Engineer: A tyrosine sits on a helix at this site, among leucines and charged side chains. The target is a HEAT repeat domain-containing protein from Bacteroidales, possibly one domain of it, and the binder is a nanobody.

Target sequence: MDNKINEIEKINLQNDEDLVLLENYISTLPLNKELLIALFNLLERYPNFNFGEPGRVIHLMERYENNIYAPLLFDSLKRKPTKYTLWMLNRYLNSIPEEEQKEGIDLLKEIVAKDSNPEIVDEAIFFLQDYL

Starting nanobody: QVQLQESGGGLVEAGGSLRLSCLGSGLLSNFLIVGWFRQAPGKEREFVASIAISSGRTNYADSVKGRFTISRDNAKNTVYLQMSSLKPEDTAVYYCAGLLVNADNVWGQGTQVTVSS

How do they meet?

Analyst: All structures and binding changes here are computed, with no measurement to confirm them. Numbering runs sequentially along each chain, without an antibody scheme. That tyrosine, target Tyr25, lies against the binder's CDR1 and CDR2 loops. The binder's framework covers target Glu17, Val20 and Leu21, while CDR3 reaches the target loop around Asn12.

Engineer: Each candidate is one binder mutation on the running best. How would you classify binding with Asn102 to Asp, in CDR3?

Analyst: Predicted to be unchanged, so the starting design stays. Asn102 rests against target Lys10, and their backbones share a hydrogen bond. Asp keeps the packing, loses that bond and forms no salt bridge.

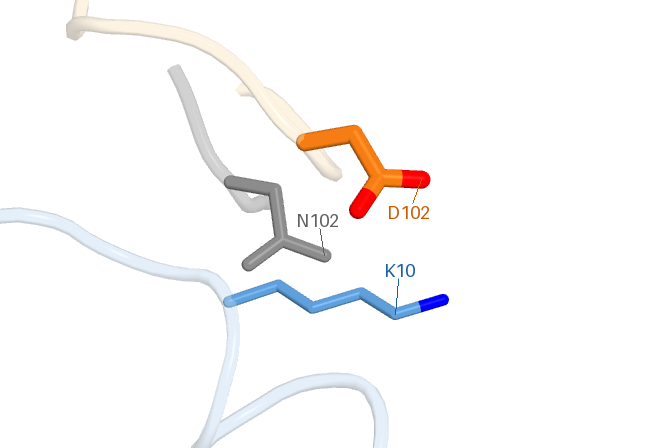
Asn102 to Asp beside target Lys10, with the old side chain gray, the new one orange and the target blue. These views use one predicted model apiece and draw its polar contacts as dashes; a bond that most other predictions lack is treated as absent in the text.

Engineer: How do you rate Ser50 to Leu, in CDR2?

Analyst: Strongly negative for predicted affinity. Ser50 hydrogen-bonds to target Asn24, which a leucine side chain cannot do. No reliable binding arrangement emerges, so crowding is only a possible further cause.

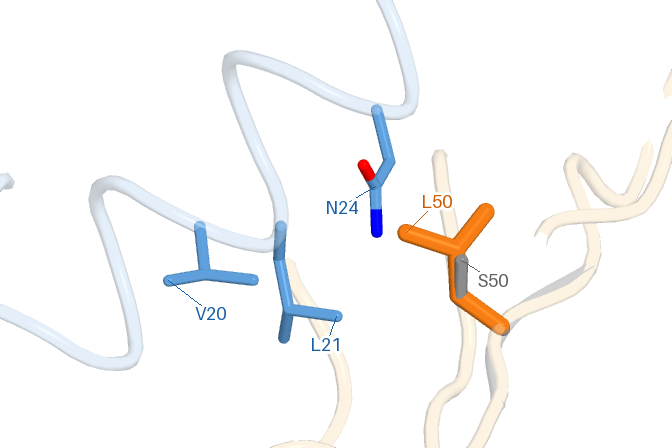
Ser50 to Leu, overlaid on the earlier pose, with target Val20, Leu21 and Asn24.

Engineer: Would Asn102 to Phe compromise the binder's hold?

Analyst: Yes, it is expected to loosen. Phe still touches target Lys10, but the backbone bond goes, as does binder Val101's contact with that lysine. Asp lost the same bond harmlessly, so perhaps the bulky ring unsettles the loop.

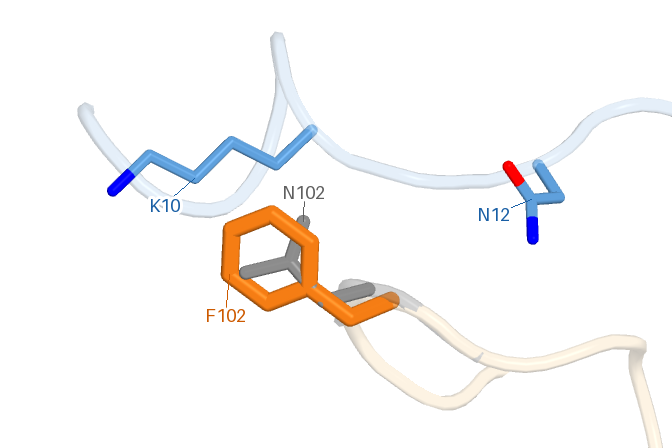
Asn102 to Phe near target Lys10 and Asn12.

Engineer: How would you characterise Arg57 to Leu, in CDR2?

Analyst: Favourable: predicted binding improves, and this becomes the running best. Arg lies against target Thr28 and hydrogen-bonds to its backbone. Leu keeps only the packing, which suggests that a compact nonpolar group suits the threonine better than a long, charged one.

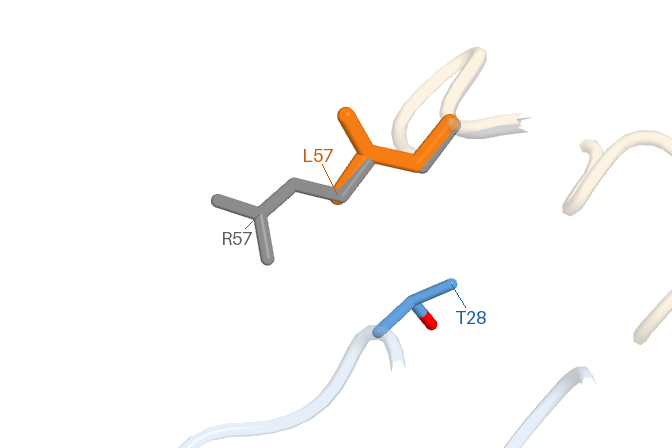
Arg57 to Leu beside target Thr28.

Engineer: Does Ser54 to Asp, also in CDR2, increase or decrease binding?

Analyst: The prediction is an increase, and Asp54 joins Leu57 in the running best. Serine only grazes target Lys4, whereas the negative carboxylate forms a salt bridge with it, the likely source of the gain.

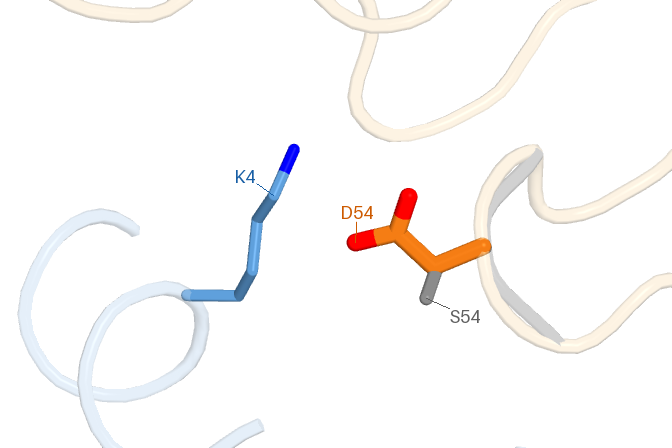
Ser54 to Asp beside target Lys4.

Engineer: What is your rating for Leu99 to Arg, in CDR3?

Analyst: Very negative, by prediction. Leu99 nestles against target Asp18, Leu21 and Leu22. Arg leaves them for target Ile11 and the Asn12 backbone, and binder Val101 and Asn102 both lose target Lys10. A charged group apparently cannot replace that hydrophobic fit.

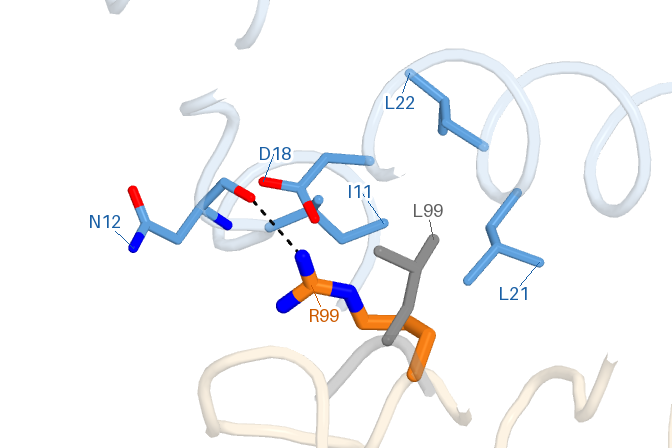
Leu99 to Arg among target Ile11, Asn12, Asp18, Leu21 and Leu22.

Engineer: Would Ile33 to Phe, in CDR1, weaken the hold?

Analyst: Yes, severely, in the model. Ile33 fits against target Leu21, Asn24 and Tyr25, and with Phe the complex cannot be placed with confidence. Both are hydrophobic, so the ring's size or shape is the probable problem.

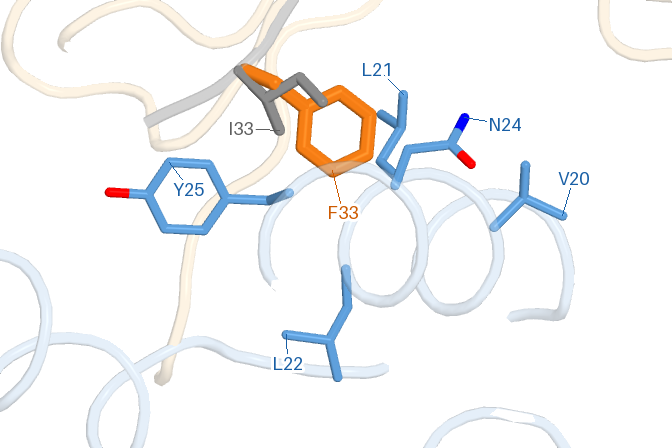
Ile33 to Phe, overlaid on the earlier pose, with target Leu21, Asn24, Tyr25 and their neighbours.

Engineer: Describe the effect of Asn102 to Met.

Analyst: Neutral: computed binding is unaltered, and Asn stays. Met retains both the packing and the backbone bond with target Lys10. This position seems to accept varied side chains, though not the aromatic one.

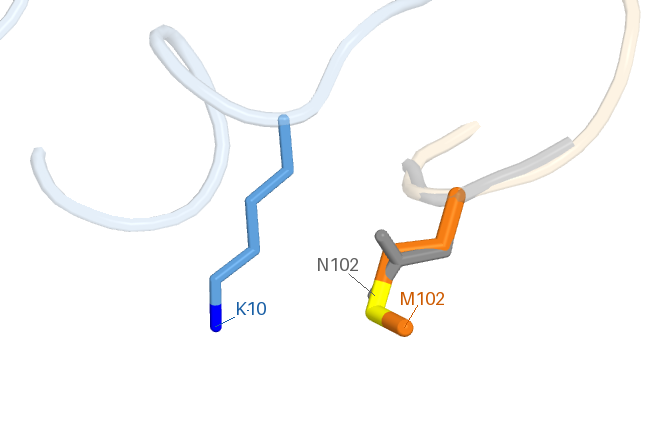
Asn102 to Met beside target Lys10.

Engineer: How does Val101 to Ile, in CDR3, affect binding?

Analyst: No real change is predicted, so Val remains. Both touch target Glu7 and Lys10. Binder Leu32 picks up target Lys4 and Ile11, and binder Leu99 also reaches Ile11, but the added contacts bring no evident benefit.

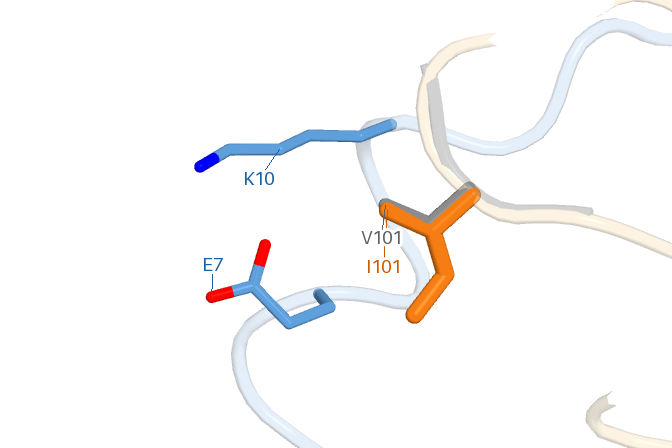
Val101 to Ile beside target Glu7 and Lys10.

Engineer: Is Gly35 to Pro, in CDR1, positive, negative or null?

Analyst: Heavily negative, the prediction says. Glycine scarcely reaches target Leu21; proline presses on it, and binder Ile33 loses it. Binder Phe37 loses target Glu17, and binder Phe47 shifts from target Val20 to Asn24. New contacts, including a salt bridge from binder Arg45 to target Glu17, do not compensate. Proline's rigid ring may distort the strand.

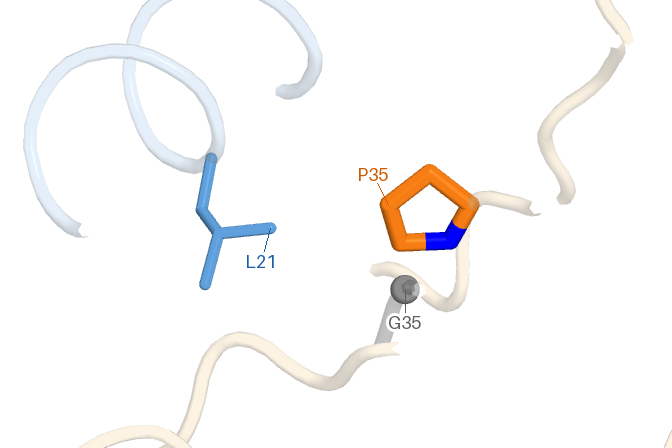
Gly35 to Pro beside target Leu21.

Engineer: Would Ser50 to Trp compromise the hold?

Analyst: Yes, a large loss is expected. The small hydroxyl that bonds to target Asn24 gives way to a double ring, and no dependable pose results. There is probably too little room.

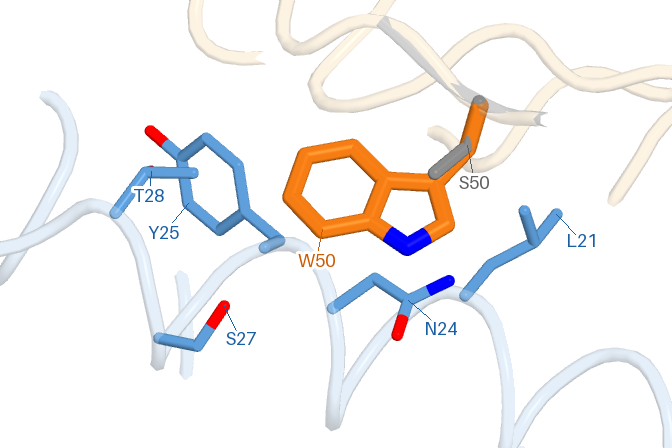
Ser50 to Trp, overlaid on the earlier pose, with target Leu21, Asn24, Tyr25, Ser27 and Thr28.

Engineer: And how would you characterise Ser50 to Arg?

Analyst: Highly unfavourable: predicted binding suffers, again without a credible pose. Arg could donate hydrogen bonds, yet it fares like Leu and Trp. All are larger than serine, which points to tight space beside target Asn24.

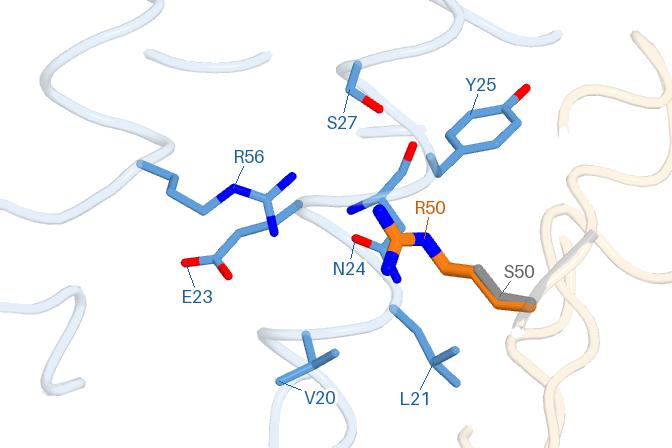
Ser50 to Arg, overlaid on the earlier pose, with target residues including Glu23, Asn24 and Arg56.

Engineer: Classify binding after Asp54 to Arg.

Analyst: Predicted to decrease, so Asp stays. The salt bridge with target Lys4 is replaced by contact between two positive side chains. Arg does bridge to target Glu7, but that seems not to offset the lost pairing and the repulsion.

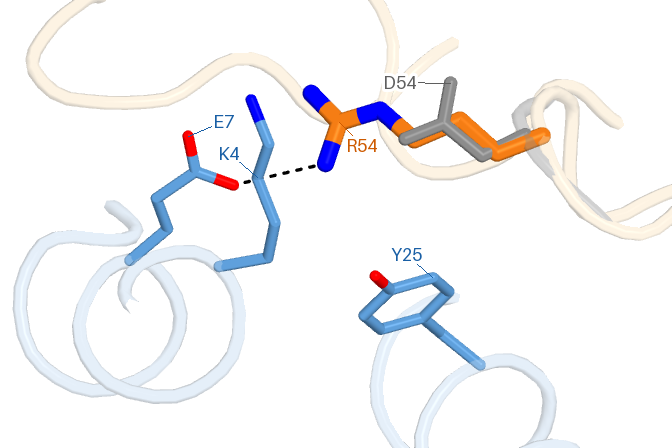
Asp54 to Arg near target Lys4, Glu7 and Tyr25.

Engineer: Where does Ser29 to Leu, in CDR1, rate?

Analyst: Most likely null for predicted affinity, and it is not kept. Serine merely brushes target Lys4. With Leu, the backbone hydrogen-bonds to that lysine and binder Leu32 touches it too, but the new side chain finds nothing to pack against.

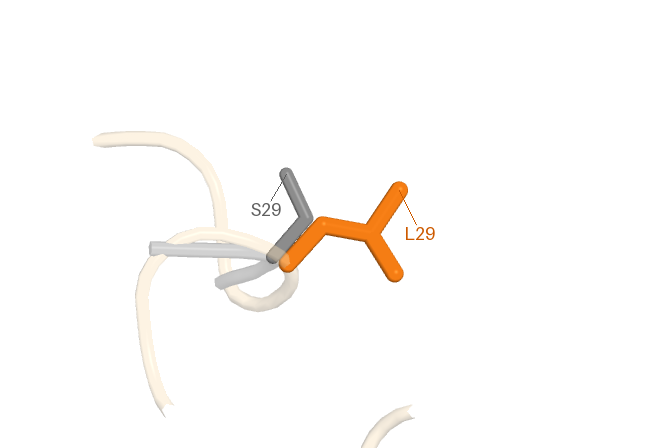
Ser29 to Leu, with no target residue close enough to be drawn.

Engineer: Would Val101 to Ala loosen the hold?

Analyst: Unlikely; the modelled hold stays about the same, and Val is retained. Ala keeps target Glu7 but gives up Lys10, while binder Asp104 slips off target Gln14. With Ile also neutral, size appears to matter little here.

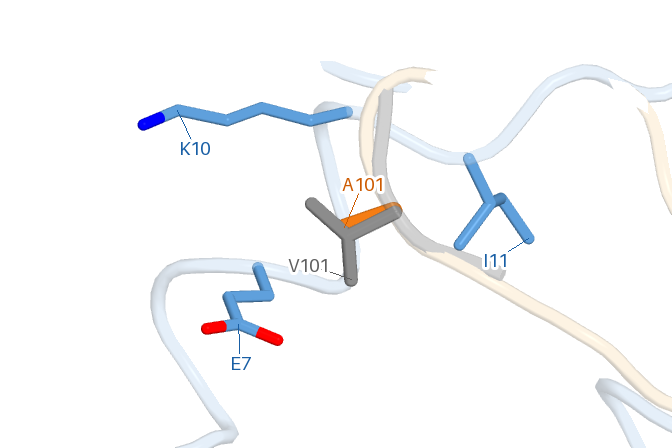
Val101 to Ala near target Glu7, Lys10 and Ile11.

Engineer: What is the effect of Asp104 to Glu, in CDR3?

Analyst: Neutral in the prediction, so Asp stays. Asp hydrogen-bonds to target Asn12 and leans on Gln14, while the longer Glu hardly meets Asn12. Those contacts may contribute little.

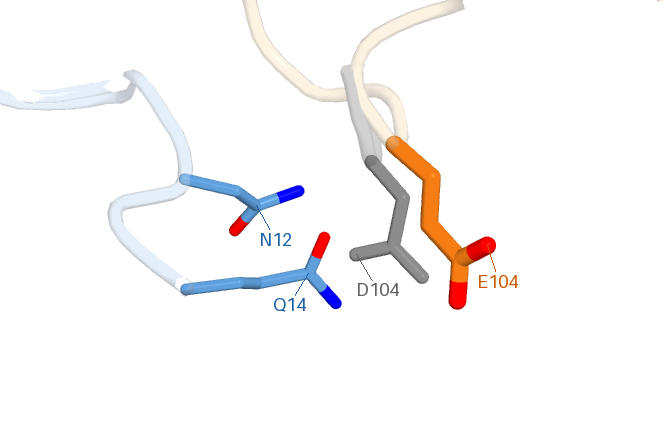
Asp104 to Glu near target Asn12 and Gln14.

Engineer: Is binding increased, decreased or unchanged with Leu57 to Ile?

Analyst: Expected to be unchanged, and Leu remains. Both isomers sit against target Thr28, consistent with a preference for nonpolar packing whatever the branching.

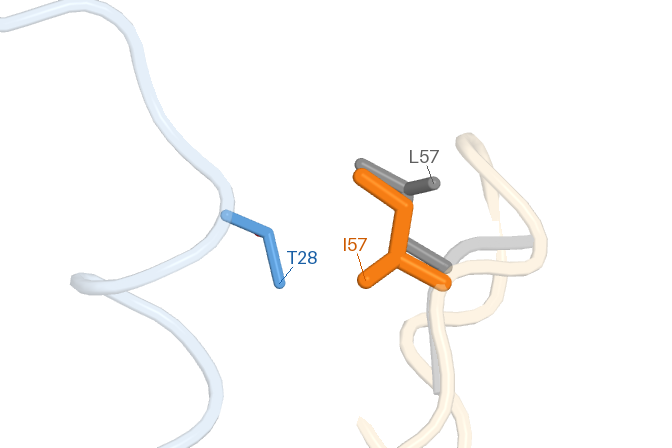
Leu57 to Ile beside target Thr28.

Engineer: How do you rate Asn105 to Thr, in CDR3?

Analyst: Positive for predicted affinity, making it the running best. Asn packs against target Asp18 and hydrogen-bonds to it and to the Asn12 backbone. Thr keeps only the bond to Asp18. Binder Leu99, Val101 and Asp104 also lose target Asp18, Lys10 and Gln14, respectively. The contacts do not explain the gain.

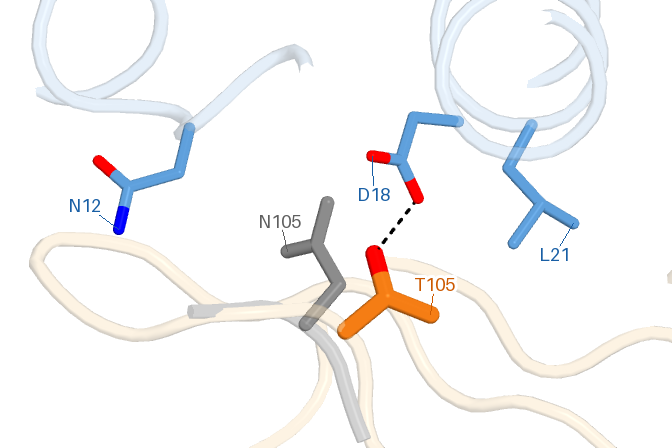
Asn105 to Thr near target Asn12, Asp18 and Leu21.

Engineer: Which design is best overall?

Analyst: The one combining Arg57 to Leu, Ser54 to Asp and Asn105 to Thr. It is predicted to bind far better than the starting design, with a confidently modelled interface.

Final nanobody: QVQLQESGGGLVEAGGSLRLSCLGSGLLSNFLIVGWFRQAPGKEREFVASIAIDSGLTNYADSVKGRFTISRDNAKNTVYLQMSSLKPEDTAVYYCAGLLVNADTVWGQGTQVTVSS

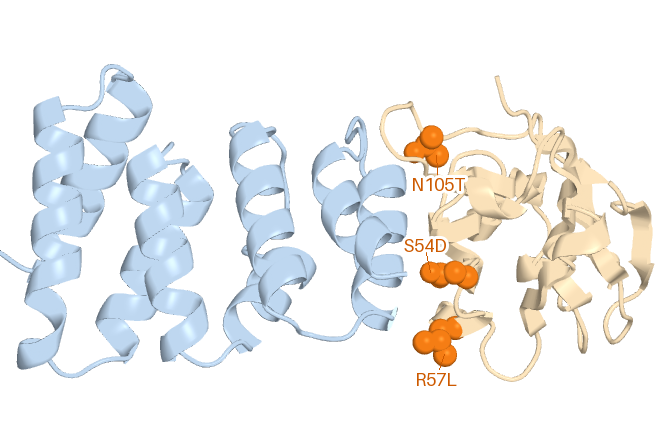
The final complex, with the target pale blue, the binder pale orange and the mutated side chains as orange spheres.

Engineer: What does this target want from a binder?

Analyst: The predictions favour a close hydrophobic fit over target Leu21, Leu22 and Tyr25, supplied by binder Ile33 and Leu99. Binder Leu32, Phe37 and Phe47 extend that surface, though no candidate mutates them. Around it, they favour a small serine at binder 50 for target Asn24, a negative charge at 54 for target Lys4, Leu or Ile at 57 for target Thr28, and Thr at 105 for target Asp18.

Binder positions 29, 101 and 104 tolerate the mutations tried, as does 102 apart from Phe. The predictions argue against larger side chains at 50, an aromatic ring at 33, proline at 35, and arginine at 54 or 99.